# Substitutions in a nanobody against an ArsR family regulator

The target is a bacterial ArsR family transcriptional regulator.

Target sequence: MLANHPDRDQIQLANVLAALGNPVRLRILATLADGAEHTCGSILPGMAKSTLTHHWRVLRDAGVIRQIIAGREHHLSLRHEDLEARFPGLLPALLAAAGGEGIASPPAP

Starting nanobody, numbered sequentially along the chain: QVQLVESGGGLVQPGGSLRLSCAASGFTSNILYMAWFRQAPGKEREGVSWLITPIGRTTYVDSVKDRFTISRHNANNTVYLQMNMLKPEDTAIYYCAANTRIANRKRVENYQYWGQGTQVTVSS

In silico complex, binder last:
């Protein structure tokens, strides 16, 4: 069991929506939308590391992302299987809405 | 009924260009990924280009980078693959594929919907 990762059955809609109710965290969602694992350093390059760490911890605690530590590296991915099982269609709908607002534009280098 | 229809394939000389189209229809859910795959004779189907449609993010396999461009037309759910500087090794059947759920977008087994394919032949 990974610390600070809620089990699938413990993921609550209100917590997910609160975690994603932030422009930076929506950009992180869009970065992870490829369904792949990313290193912390590759997520929103150009953002201060301490700021980015705060944001992905909020997402992890809500059950939106999975963090796996491999040596000194942190690897992040969407918990899309858990979120789809709990809330069918939620993530694709959020991505469609975010794309329409331009929030998911590629970050500046 | 969900349909993906490719068009634009053909015979072209090395260095030439082709533009493939993929028209998507009948979807009731938001399309999340659209992609082009290709299969040369005797080879496994391989990814060529990927689009995360709601956010417009594009990715390419290294062998086609800077030569191919994936794009879309919002009004009619059509995705294009502009293929420039074509080489004989680009010869293949090109398939359009789509998915409505988050999954690893590069894995062929994660695509729910497929077109029937269009032949691209590059020869002198």
């Amino acid at each position: 069991m990974l610390a600070n990762h809620p089990d699938r059955d413990q993921i609550q809609l209100a917590n997910v929506l609160a975690a994603l109710g932030n422009p930076v965290r929506l950009r992180i969602l869009a970065t992870l939308a490829d369904g792949a694992e990313h290193t912390c350093g590759s997520i929103l390059p150009g953002m201060a590391k301490s700021t980015l760490t705060h944001h992905w911890r909020v997402l992890r605690d809500a059950g939106v992302i999975r963090q796996i530590i491999a040596g000194r590296e942190h690897h992040l991915s969407l918990r899309h299987e858990d979120l789809e099982a709990r809330f069918p269609g939620l993530l694709p709908a959020l991505l469609a809405a975010a794309g329409g607002e331009g929030i998911a534009s590629p970050p500046a280098p | 009924q969900v349909q993906l229809v490719e068009s634009g394939g053909g015979l072209v000389q090395p260095g030439g260009s082709l533009r493939l189209s993929c028209a998507a229809s009948g979807f009731t859910s938001n399309i999340l990924y659209m992609a082009w795959f290709r299969q040369a004779p005797g080879k496994e189907r391989e990814g060529v280009s990927w689009l995360i449609t709601p956010i417009g993010r594009t990715t390419y396999v290294d062998s086609v980078k800077d030569r191919f461009t994936i794009s879309r037309h919002n009004a009619n759910n059509t995705v294009y693959l502009q293929m420039n500087m074509l080489k004989p090794e680009d010869t293949a059947i090109y398939y359009c594929a789509a998915n409505t759920r988050i999954a690893n977008r590069k894995r062929v087994e994660n695509y729910q919907y497929w077109g029937q394919g269009t032949q691209v032949t590059v020869s002198s």

All structures and binding effects here are computed predictions, not measurements.

## Trial 1: P54N

Problem: Label the binder's P54N variant as a predicted gain, loss or neutral change in binding.

Solution: A large predicted loss. In CDR2, P54 rests against the target's helical L95 and A96, whereas the variant cannot be placed reliably. Polar, flexible asparagine probably suits this nonpolar patch poorly. The starting design remains the incumbent, the best so far.

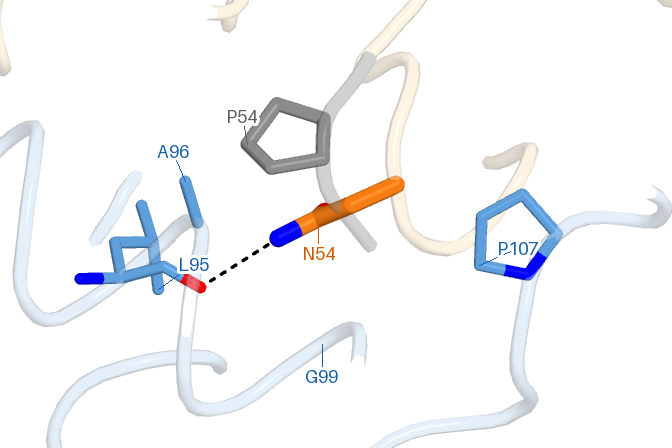
P54N near target L95 and A96, with the old side chain gray, the new one orange and target residues blue. In every panel, a dashed line is a polar contact in that particular model; a bond that most other predictions lack is treated as absent in the text.

## Trial 2: P54I and I102T

Problem: Are P54I and I102T together likely to harm binding?

Solution: Yes, likely very harmful. The binder's I102, in CDR3, nestles against target L78, H80, L91 and L95, but the variant has no dependable pose. Losing proline's rigidity or adding a hydroxyl among leucines could be responsible. Neither substitution is kept.

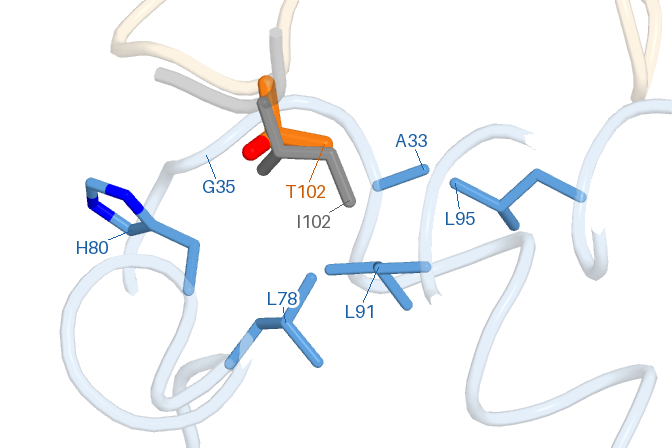
I102T near target L78, H80, L91 and L95.

## Trial 3: R101N and R105K

Problem: Tell me whether R101N with R105K affects binding.

Solution: It seems to: predicted binding improves. In CDR3, residue 101 still grazes target E84, while K105, like arginine, lies against target D34 and shares a backbone-to-backbone hydrogen bond with it. These unchanged contacts explain nothing and single out neither substitution. Both enter the incumbent.

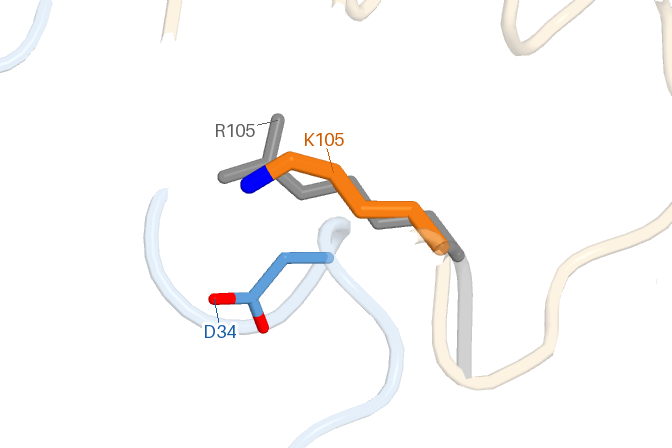
R105K beside target D34.

## Trial 4: K105M

Problem: Is the predicted effect of K105M on affinity positive, negative or null?

Solution: Positive, in the model. Methionine preserves the backbone hydrogen bond and the packing with target D34. Positive charge is apparently unnecessary beside this aspartate, though the contacts do not explain the gain. M105 is carried forward.

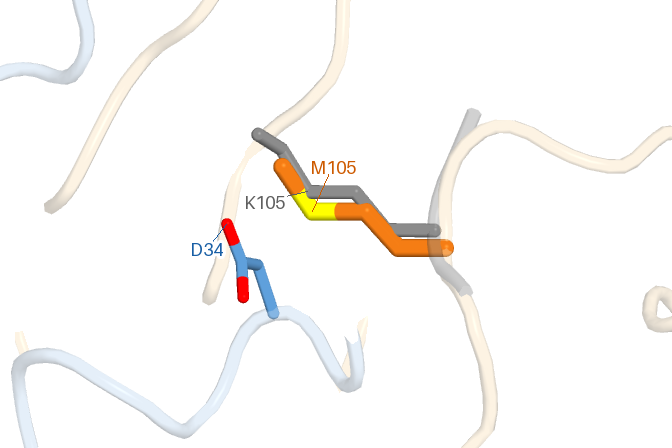
K105M beside target D34.

## Trial 5: P54D and N101R

Problem: True or false: P54D with N101R weakens predicted binding.

Solution: True, it is predicted to be much weaker. The incumbent's P54 covers target L95 and A96, and its N101 brushes E84 and P92; the variant finds no trustworthy pose. A carboxylate on a nonpolar patch is plausibly costly, but the restored arginine may contribute. Both are dropped.

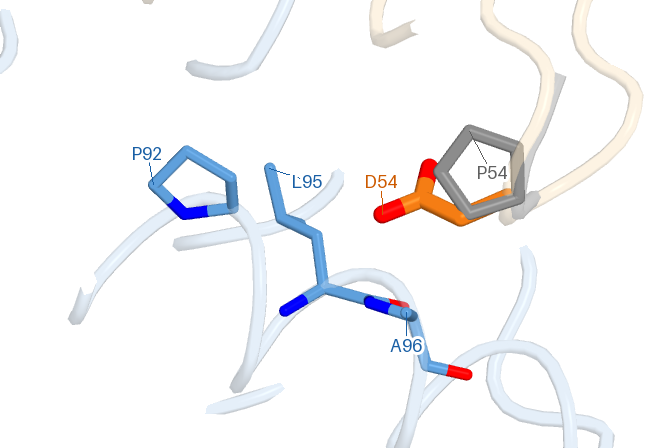
P54D near target P92, L95 and A96, with the variant superimposed on the earlier design's pose.

## Trial 6: I102L and A103P

Problem: Is the I102L, A103P variant a gain, a loss or neutral for binding?

Solution: A large computed loss. Binder residue 102 gives up its hydrophobic cluster and merely skims target H80. P103 presses on target H80 and E81, where alanine lightly touched D34, G35 and H80. Proline may reshape CDR3, although its effect is not isolated. The incumbent stays.

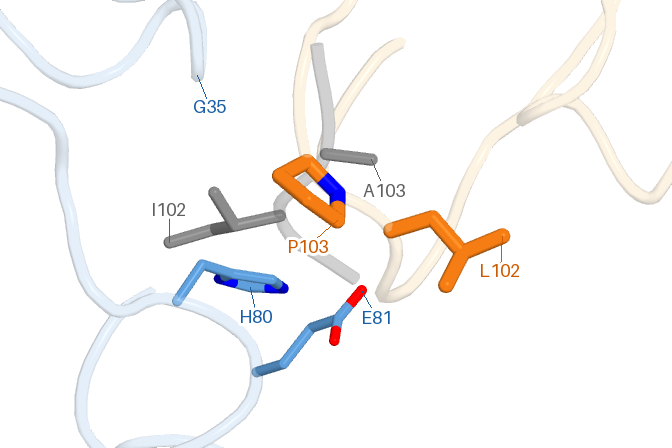
I102L and A103P near target G35, H80 and E81, with the old binder superimposed on the new pose.

## Trial 7: A103L

Problem: Is A103L likely to harm binding?

Solution: Yes, likely very harmful. Leucine only skirts target D34, G35 and H80, as alanine does, while the binder's R57 loses its hydrogen bond to the target's T31 backbone. The added bulk may shift the binder without improving packing. A103 stays.

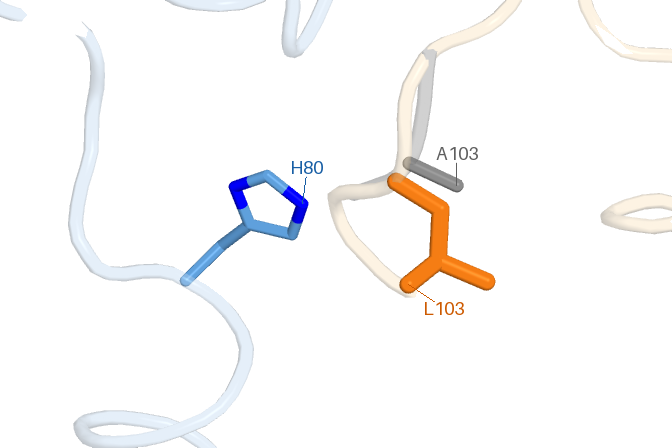
A103L beside target H80.

## Trial 8: L32I

Problem: Tell me whether L32I changes how well the nanobody binds.

Solution: It seems to: modelled binding improves. In CDR1, leucine hardly reaches target L95, whereas isoleucine sits against P92. Binder N30 also gains contact with target A96, although binder I102 leaves L78. Branching nearer the backbone may fit this helix better. I32 joins the incumbent.

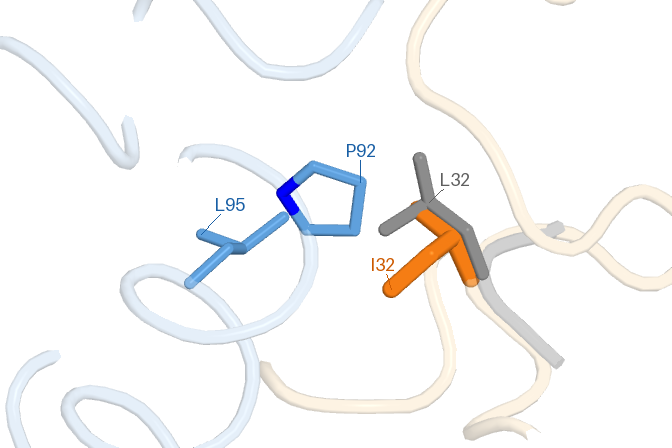
L32I near target P92 and L95.

## Trial 9: R57W and A103G

Problem: Do R57W and A103G have a positive, negative or null effect on affinity?

Solution: Negative, by prediction. In CDR2, R57 hydrogen-bonds to target S105 and the backbone of A30 and T31; tryptophan only brushes D34 and S105. G103 retains alanine's light contacts. The lost bonds are the likelier cause, though glycine could loosen CDR3. Neither is kept.

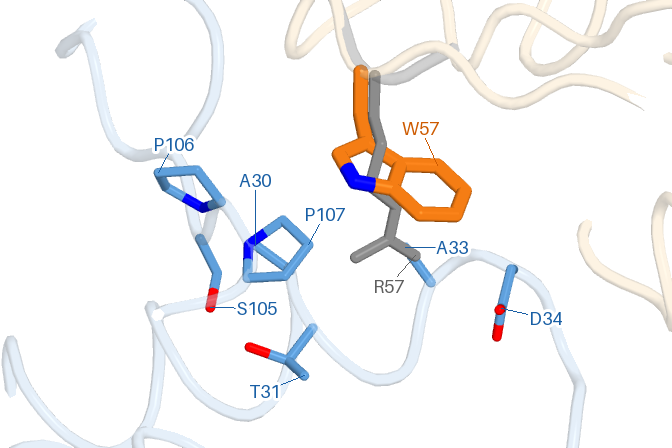
R57W near target A30, T31, D34 and S105.

## Trial 10: A103T

Problem: True or false: A103T makes the nanobody a weaker binder.

Solution: False; predicted binding barely shifts. Threonine adds target A33 to alanine's glancing contacts, while binder N104 loses its packing on target G35. This position seems to accommodate threonine more easily than the larger leucine. The incumbent keeps alanine.

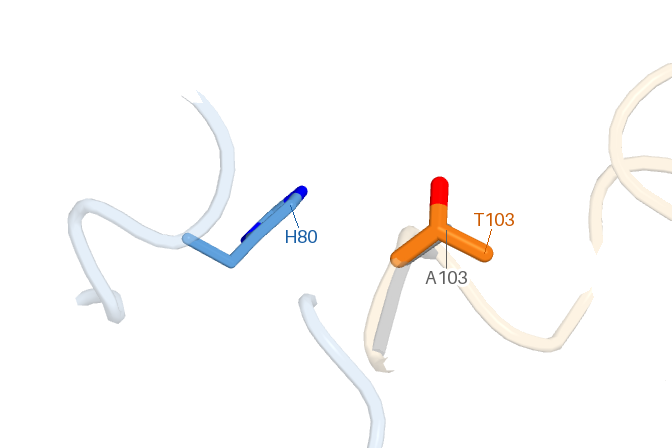
A103T beside target H80.

## Trial 11: P54A and R57I

Problem: Label P54A with R57I as a gain, a loss or neutral for binding.

Solution: A large predicted loss. A54 holds target A96 but not L95, and I57, unable to make arginine's hydrogen bonds, scarcely reaches A30. Binder Y33 gains packing on target D34, but binder N30 leaves A96. Either substitution could be costly, and both are discarded.

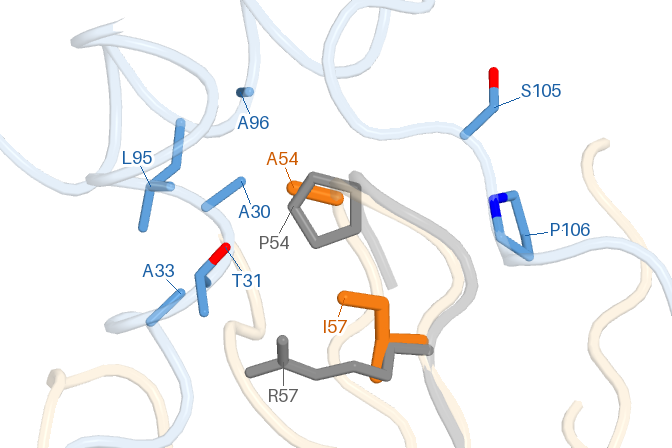
R57I and P54A near target A30, T31, L95, A96 and S105.

## Trial 12: N101S and I102F

Problem: Are N101S and I102F likely to harm binding?

Solution: Yes, likely harmful. S101 has no steady target contact. F102 keeps isoleucine's partners, adding target P92 and a backbone hydrogen bond to H80. However, binder N30 leaves target A96 and binder R57 loses its T31 bond, so the ring may fit at the expense of other loops. The incumbent stands.

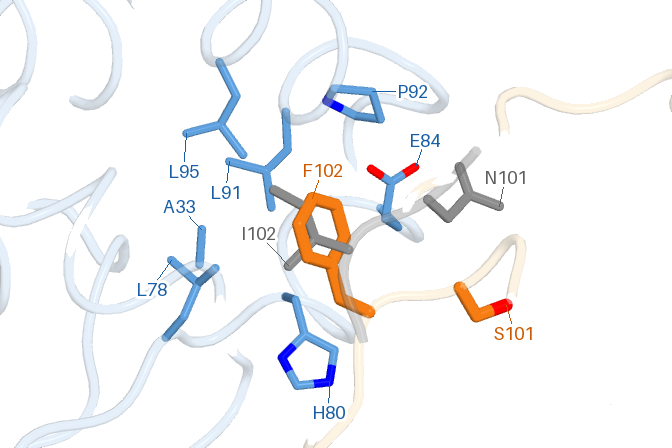
I102F and N101S near target H80, E84, L91, P92 and L95.

## Trial 13: I55L

Problem: Tell me whether I55L affects binding.

Solution: It doesn't appear to, in the model. In CDR2, I55 lies against target A30 and A104; leucine keeps A30 and exchanges A104 for L95. Binder R57 loses its T31 bond here too, so that loss alone need not be costly. I55 stays.

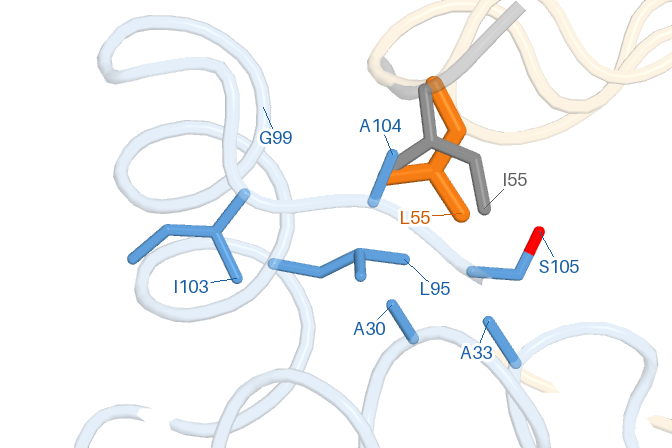
I55L near target A30, L95 and A104.

## Trial 14: I55V and I102L

Problem: Is the effect of I55V with I102L on affinity positive, negative or null?

Solution: Negative, as computed. V55 meets target L95 but gives up A30 and A104. L102 keeps target H80 and L91, trading L95 for A33 and P92. Valine may be too short, though the two effects are not separated. Neither is retained.

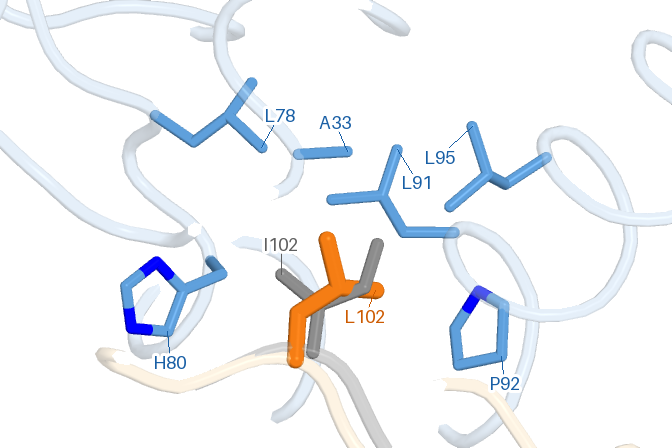
I102L near target A33, H80, L91, P92 and L95.

## Trial 15: I102P

Problem: True or false: I102P weakens binding.

Solution: True, predicted binding becomes far weaker. Proline contacts target L91 and P92 but abandons H80 and L95. Its short ring probably cannot span the cluster and may distort CDR3. I102 stays.

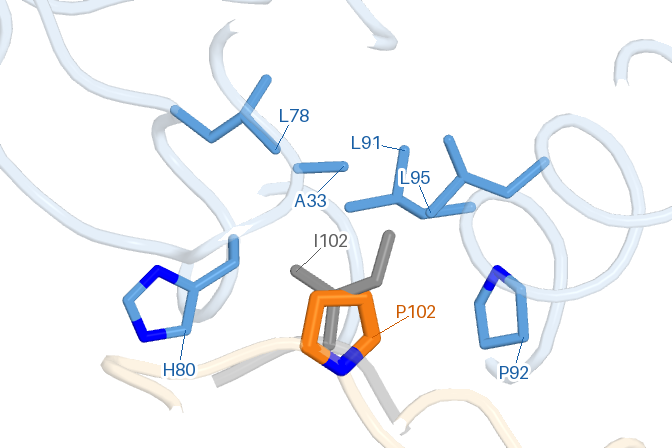
I102P near target H80, L91, P92 and L95.

## Trial 16: R57K and I102L

Problem: Label R57K with I102L as a gain, a loss or neutral for binding.

Solution: A predicted loss. K57 merely grazes target A30 and T31, without arginine's hydrogen bonds. L102 keeps isoleucine's partners and adds A33 and P92, while binder N30 leaves target A96. Charge alone seems a poor replacement for arginine's branched donor group, although leucine may share the blame. Both are dropped.

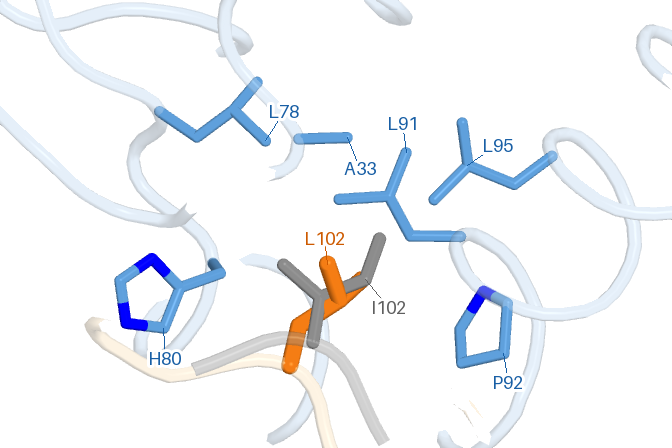
I102L near target A33, H80, L91 and L95.

## Trial 17: Y33H and I55Y

Problem: Are Y33H and I55Y likely to harm binding?

Solution: Yes, likely very harmful. In CDR1, H33 preserves tyrosine's hydrogen bond to the target's A33 backbone and adds packing on D34. Y55 spreads beyond target A30 and A104 to A33, L95, A98, G99 and I103. Binder N104 gains target A36, and binder I102 trades H80 for A33 and P92. Broader contact need not mean better fit, and the cause is unclear. The incumbent stays.

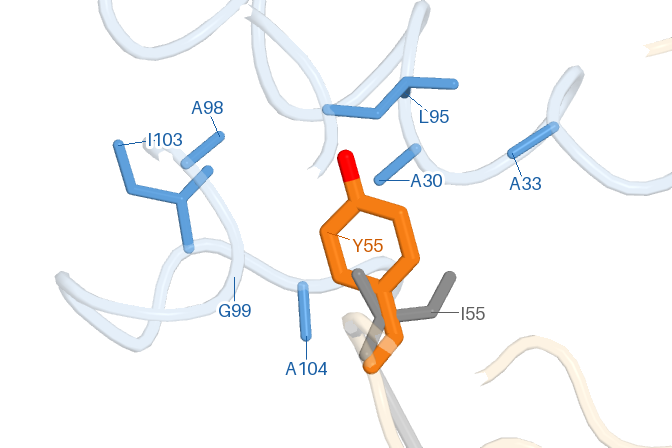
I55Y near target A30, A33, L95, G99 and A104.

## Trial 18: I102L and N104R

Problem: Tell me whether I102L with N104R affects binding.

Solution: It doesn't appear to: predicted binding is about level. L102 again exchanges target L95 for A33 and P92. R104 replaces asparagine's packing on target G35 with light touches on D34, G35, E37 and H80. Leucine seems tolerable here, unless arginine near these acidic residues offsets a cost. Neither is adopted.

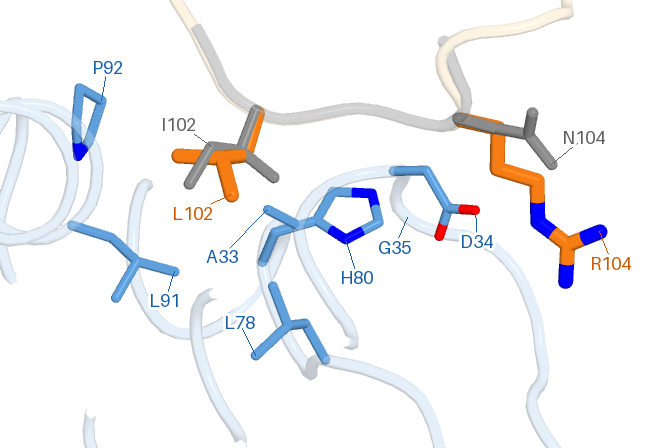
I102L and N104R near target D34, G35, H80, L91 and P92.

## Trial 19: T100V

Problem: Is the effect of T100V on affinity positive, negative or null?

Solution: Null, by prediction. At this CDR3 position, both residues only brush target P92, so replacing a hydroxyl with a methyl probably matters little. T100 stays.

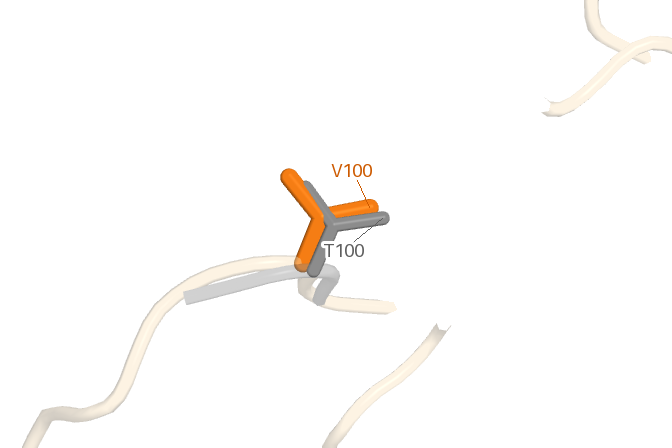
T100V, with no target residue close enough to be drawn.

## What the predictions favor

The best design comes from trial 8 and carries L32I, R101N and R105M. It has a confidently modelled interface and is predicted to bind far better than the start.

Final sequence: QVQLVESGGGLVQPGGSLRLSCAASGFTSNIIYMAWFRQAPGKEREGVSWLITPIGRTTYVDSVKDRFTISRHNANNTVYLQMNMLKPEDTAIYYCAANTNIANMKRVENYQYWGQGTQVTVSS

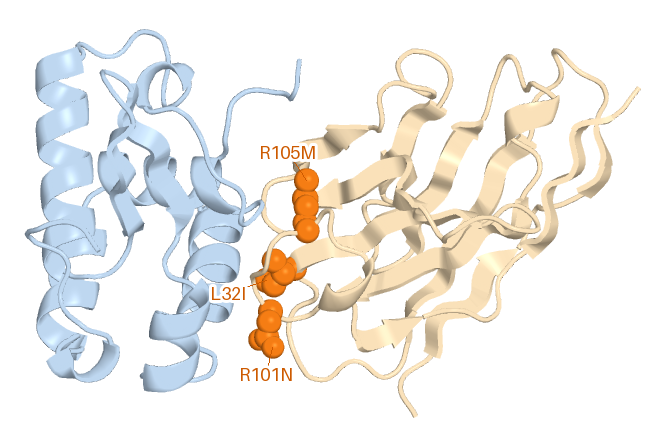
The final complex, with the target pale blue, the binder pale orange and side chains that differ from the start as orange spheres.

The predictions favor compact hydrophobic side chains against the target's nonpolar helical surface: binder I32 on P92, P54 on L95 and A96, and I102 on H80, L91 and L95. Binder position 55 accepts isoleucine or leucine beside target A30.

They also favor hydrogen bonds to the target's backbone, from binder R57 to A30 and T31, Y33 to A33, and the main chain of residue 105 to D34. At 105, methionine is preferred to lysine, and binder position 103 does best with alanine or threonine.

The changes to avoid, on these predictions, are asparagine at binder position 54, proline at 102 and leucine at 103. Other replacements of P54, any replacement of R57, and aromatic rings at 55 or 102 also look unpromising, though they appear only in paired substitutions.